Student: What surface does this 68-residue minibinder cover on its target, the UPF0102 protein H8706_07140 from Bacillota?

Target: MDKNKSDKSSSDKFSKKAFGKFGEDTASHYLTLRFYKILERNYRKRNAEVDIIAQKGKTLCFVEVKTRSNDKFGTPGEAVDFKKQQKIILGAQNYLAQTNWQGEVRFDVAEVYARKTKFGFKTHKINYIKNAFDNSD

Starting binder: LTASDLDAEERRNARAMLESLHAYTPEPVRQFFLDGMREVREAGSRKARRIARAFRVAYARYLEEISQ

Tutor: It covers a target helix bearing T26, H29, Y30, L33 and R34, the loop residue F35, and strand residues K56, T123, H124 and I126. All structures and binding outcomes here are computed, not measured.

Student: Binder T25 touches target H124 and shares a backbone hydrogen bond with T123, while binder F55 lies against target L33 and F35. Would T to Y at position 25 plus F to E at position 55 improve things?

Tutor: Probably not; the design looks far worse, and no reliable binding arrangement emerges. A charge beside hydrophobic residues could be costly, as could a bulky ring in the loop, but the swaps can't be separated.

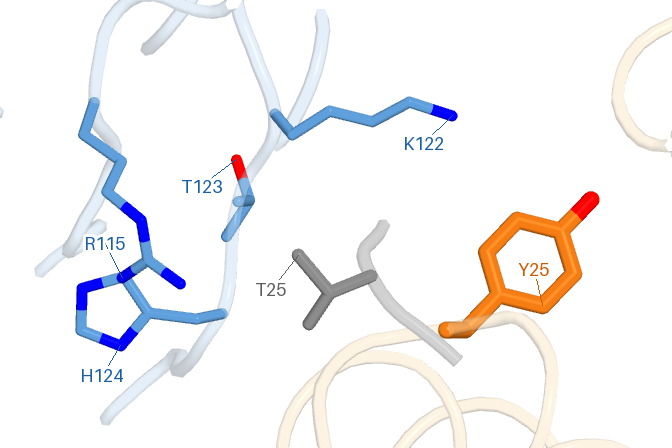
T to Y at position 25, overlaid on the earlier pose, with the old side chain gray, the new one orange, and target R115, K122, T123 and H124 blue. These views use one predicted model apiece and draw its polar contacts as dashes; only those that persist from model to model count as bonds in the text.

Student: Binder A23, in helix 1, bonds backbone to backbone with target T123. How would you classify A to L at position 23?

Tutor: Neutral, by prediction. Leucine keeps that bond and reaches target F22 and H29, without evident benefit. The starting binder remains the incumbent, our best so far.

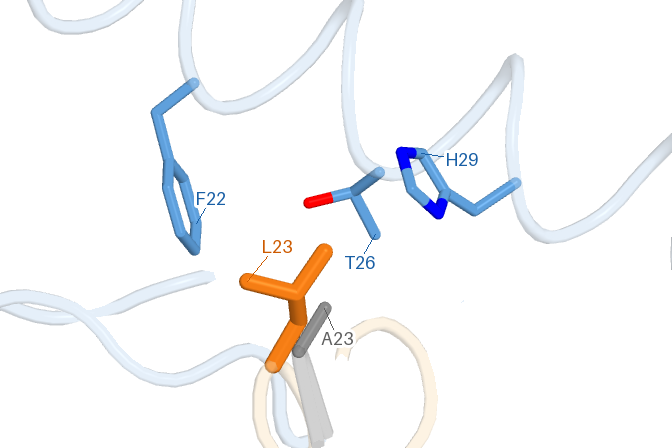
A to L at position 23, beside target F22, T26 and H29.

Student: Binder P28, in helix 2, grazes target H124. Would P to Q at position 28 raise or lower binding?

Tutor: It is expected to lower it sharply, leaving the binder's placement uncertain. So faint a contact doesn't explain that; perhaps proline helps shape the preceding loop in this particular sequence.

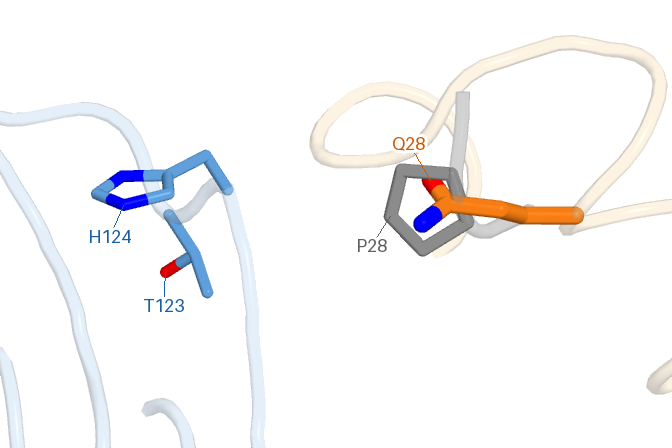
P to Q at position 28, near target T123 and H124.

Student: Binder V40, in helix 2, touches target F35. Is V to L at position 40 stronger, weaker or no different?

Tutor: Stronger, as modelled, and this design becomes the incumbent. Leucine still meets target F35, and binder M17 shifts from target L33 to F35. The longer side chain probably fits more snugly against the ring.

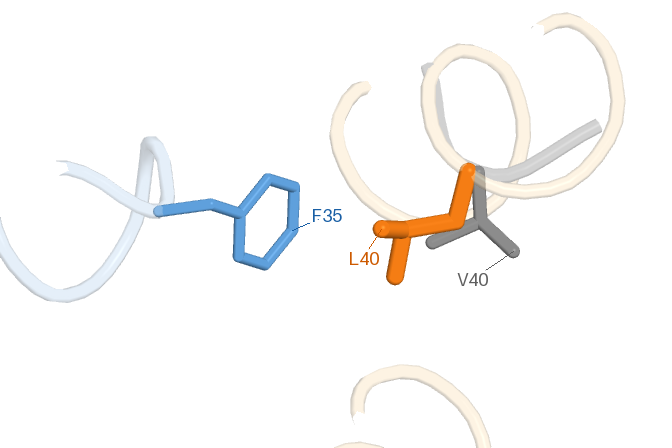
V to L at position 40, beside target F35.

Student: Binder E19, in helix 1, rests against target H29. Tell me what E to R at position 19 does to affinity.

Tutor: It lowers predicted affinity. Arginine only brushes the histidine, so the lost packing or the reversed charge may be responsible.

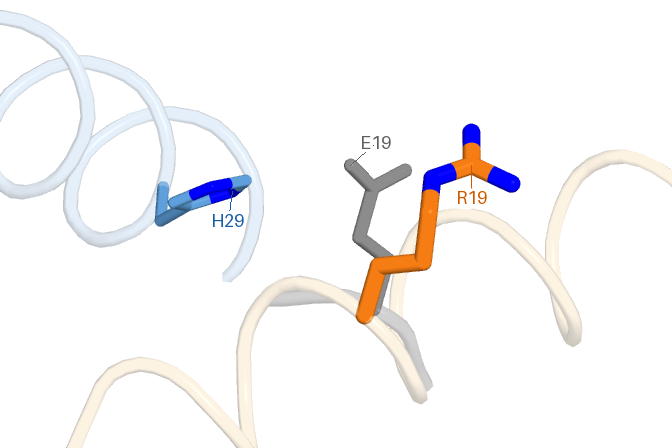
E to R at position 19, beside target H29.

Student: Binder M17, in helix 1, and L40 both contact target F35. Would M to V at position 17 with L to V at position 40 be preferred?

Tutor: No, the incumbent is predicted to bind far better. V40 still touches target F35, but V17 only skims target L33, and binder E19 leaves target H29. Undoing the earlier gain presumably hurts, and shortening residue 17 may add to it.

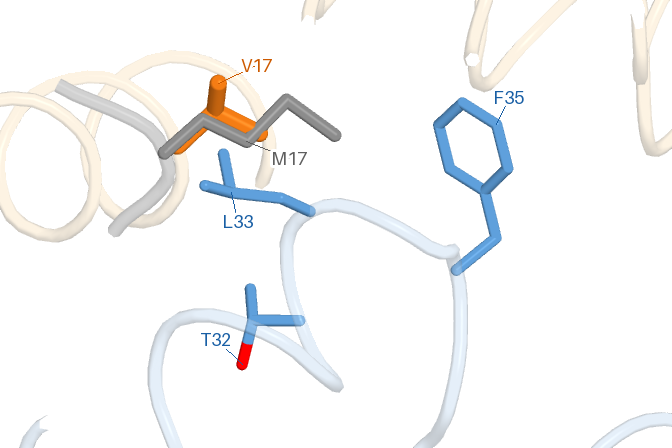
M to V at position 17, near target T32, L33 and F35.

Student: Binder E19 touches target H29, while E39, in helix 2, forms salt bridges with target R34 and K56 and leans on F35. Would E to Y at position 19 plus E to Q at position 39 help?

Tutor: Probably not; it looks much worse, with no dependable complex to inspect. Neutral glutamine can't form those salt bridges, though the tyrosine may share the blame.

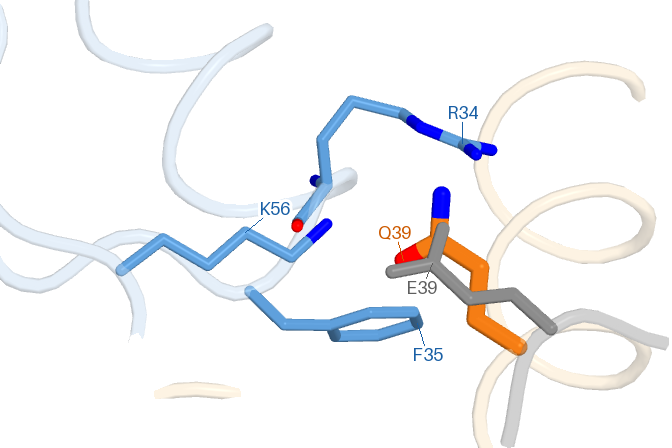
E to Q at position 39, overlaid on the earlier pose, with target R34, F35 and K56.

Student: Given binder P28's faint contact with target H124, how does P to Y at position 28 classify?

Tutor: Strongly affinity-reducing, in the prediction. Tyrosine reaches target H124 and K125, but contacts shift elsewhere. Some appear, while binder M17, E19 and S20 lose their packing against target F35, H29 and L33, respectively. The ring may nudge the binder into a poorer fit.

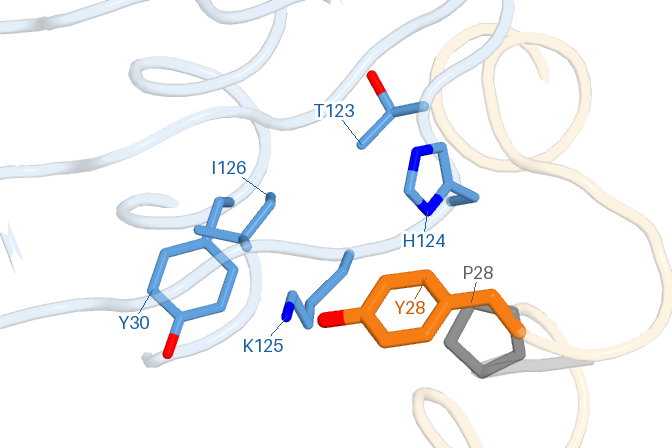
P to Y at position 28, among target Y30, T123, H124, K125 and I126.

Student: Binder F55, in helix 3, covers target L33 and F35. Which way would F to N at position 55 move binding?

Tutor: Far down, by prediction. Asparagine makes no lasting target contact, and among other shifts, binder S20 loses its hydrogen bond to target H29. A small polar group seems ill suited to this greasy patch.

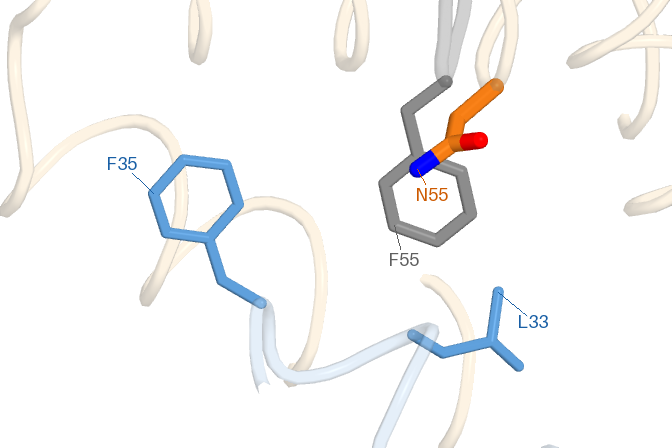
F to N at position 55, near target L33 and F35.

Student: For that same contact with target L33 and F35, is F to M at position 55 stronger, weaker or unchanged?

Tutor: Much weaker, as computed. Methionine keeps target F35 but misses L33. Being hydrophobic apparently isn't enough; the broad ring may be needed to span both.

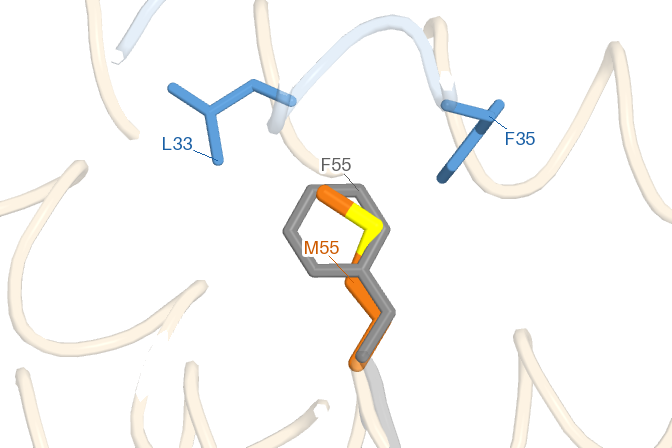
F to M at position 55, near target L33 and F35.

Student: Binder Y24, in the loop, touches target T26, L33 and T123 and hydrogen-bonds to T26's backbone. What does Y to N at position 24 do to affinity?

Tutor: Predicted affinity falls steeply, and the binder can't be placed with confidence. Asparagine can make hydrogen bonds but probably can't fill the space the ring leaves.

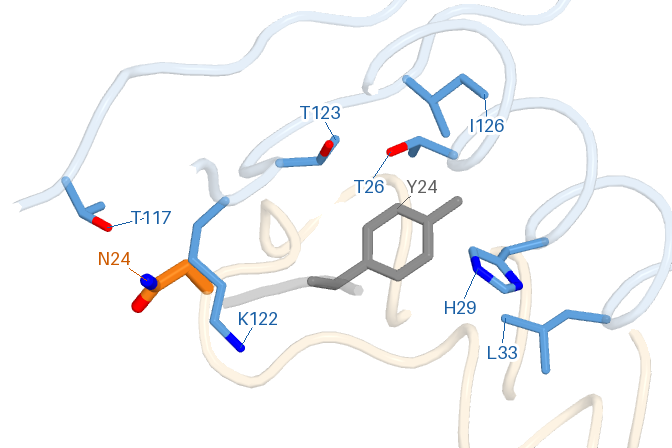
Y to N at position 24, overlaid on the earlier pose, near target T26, H29, L33 and T123.

Student: Binder L21, in helix 1, touches target L33, and binder E39 pairs with target R34 and K56. Would L to V at position 21 with E to Q at position 39 beat the incumbent?

Tutor: No, the incumbent is expected to bind far better, and this design has no trustworthy pose. Both designs that neutralize E39 fare badly, which suggests its charge matters, but neither isolates it. Valine's shorter reach could also hurt.

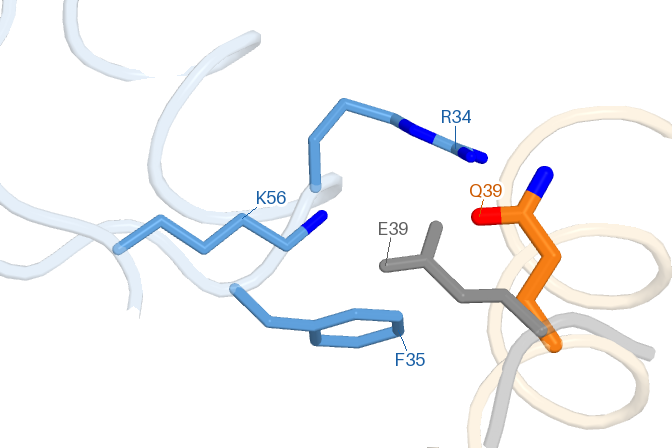
E to Q at position 39, overlaid on the earlier pose, beside target R34, F35 and K56.

Student: Binder I51, in helix 3, sits against target F35. Would I to L at position 51 make the binder better?

Tutor: Probably, yes. This design becomes the incumbent, carrying L40 and L51. The partner is still target F35, so the predicted gain may come from shape: leucine branches farther from the backbone and generally suits helices better.

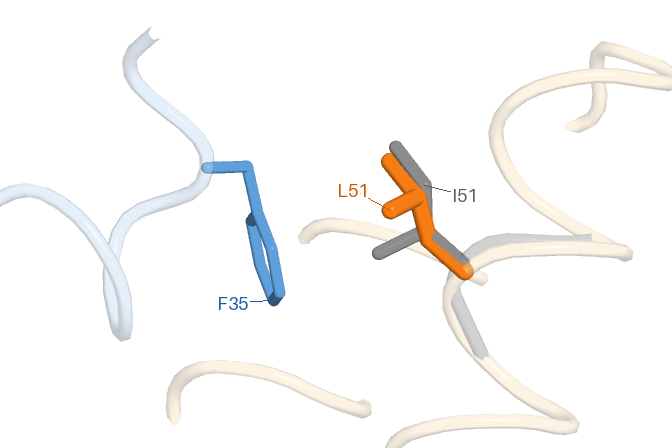
I to L at position 51, beside target F35.

Student: Binder F32, in helix 2, nestles against target Y30, L33 and I126. How would you class F to H at position 32?

Tutor: Strongly affinity-reducing, as modelled. Histidine keeps target Y30 and hydrogen-bonds to R34, which also gains a salt bridge from binder D35. But it loses target L33 and I126, while binder Y24 loses its bond to target T26 and binder E39 leaves target F35. The new polar links apparently can't repay the lost packing.

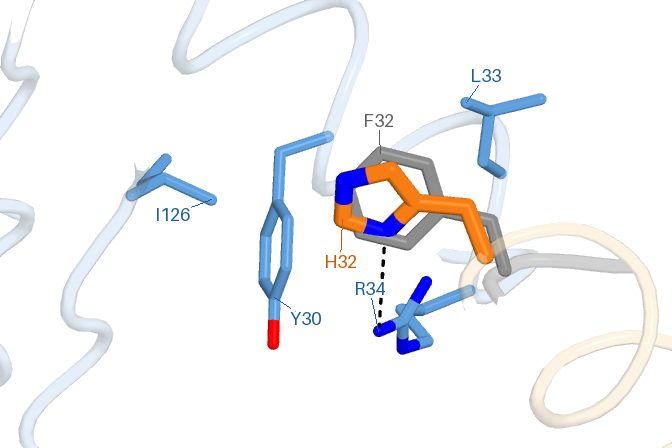
F to H at position 32, among target Y30, L33, R34 and I126.

Student: Binder L51 touches target F35. Should L to V at position 51 raise or lower binding?

Tutor: Lower it greatly, the prediction says. Valine still contacts that ring, so the contacts alone don't explain the drop; the smaller side chain may leave a gap.

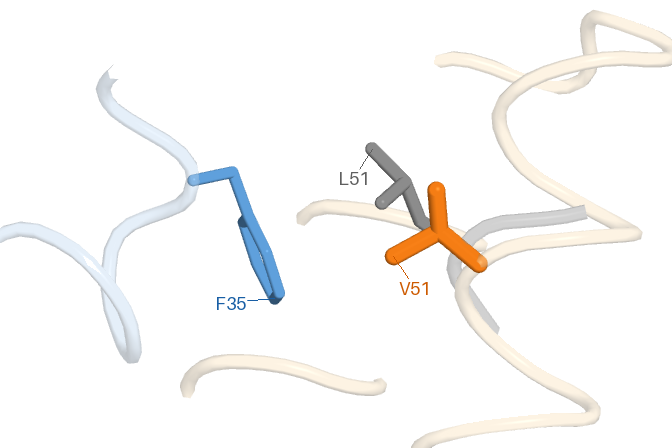
L to V at position 51, beside target F35.

Student: Binder T25 has its backbone bond to target T123 and its contact with H124. Does T to Q at position 25 count as stronger, weaker or unchanged?

Tutor: Much weaker, by prediction, with no convincing placement. Glutamine has the same backbone groups, so threonine's compact, branched side chain may be what steadies the loop.

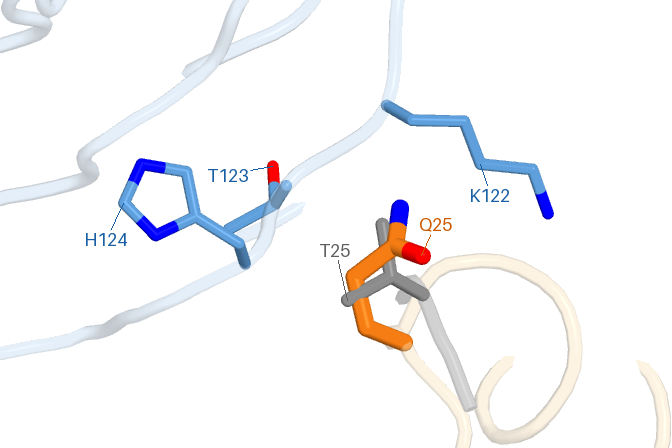
T to Q at position 25, overlaid on the earlier pose, near target K122, T123 and H124.

Student: Binder Y24 touches target T26 and T123, with hydrogen bonds to T26 and K122, and binder P28 grazes target H124. Would Y to F at position 24 with P to Q at position 28 be preferred?

Tutor: Yes, it is predicted to bind better and becomes the incumbent. F24 settles among target T26, H29, Y30, L33 and I126, and Q28 hydrogen-bonds to the backbone of target T123. Binder S20 gains target T32, while binder H22, A23 and T25 lose their backbone bonds to the target.

Without its hydroxyl, the ring may sit deeper in the hydrophobic surface, with glutamine securing the rearranged loop. The glutamine swap alone is very harmful in the starting binder, so its effect seems to depend on context, and neither swap can take sole credit.

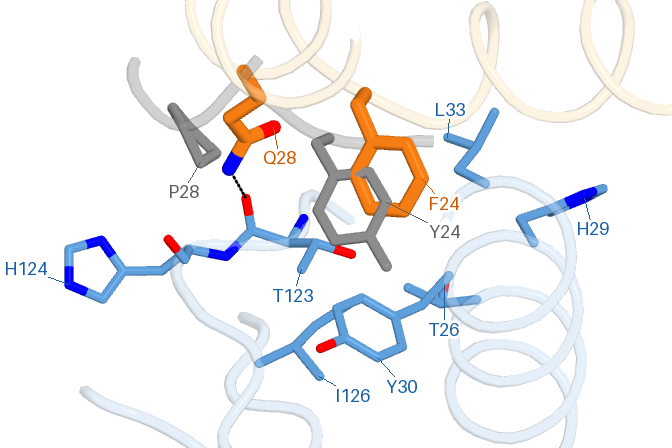
Y to F at position 24 and P to Q at position 28, with target T26, H29, Y30, L33, T123, H124 and I126.

Student: Which design is best overall?

Tutor: That one, carrying F24, Q28, L40 and L51. It is predicted to bind far better than the start, with a confidently modelled interface.

Its sequence: LTASDLDAEERRNARAMLESLHAFTPEQVRQFFLDGMRELREAGSRKARRLARAFRVAYARYLEEISQ

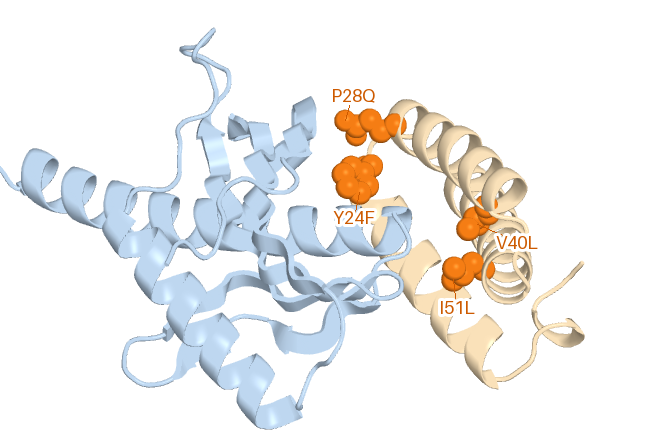
The whole final complex, with the target pale blue, the binder pale orange, and side chains that differ from the start as orange spheres.

Student: So what does this target want from a binder?

Tutor: The predictions favor closely fitted hydrophobic side chains around target L33 and F35: leucine at binder positions 40 and 51 and phenylalanine at 55, alongside M17 and L21. Near target Y30, they favor phenylalanine at binder position 32, and F24 together with Q28. Among polar residues, they support keeping binder E19 beside target H29, binder T25 in the loop and, less certainly, binder E39 opposite target R34 and K56.

They argue against valine at binder positions 40 and 51, smaller or more polar replacements for the rings at 32 and 55, asparagine at 24, and replacing P28 on its own. Extra contacts don't ensure a better design here, especially when they come at the expense of hydrophobic packing.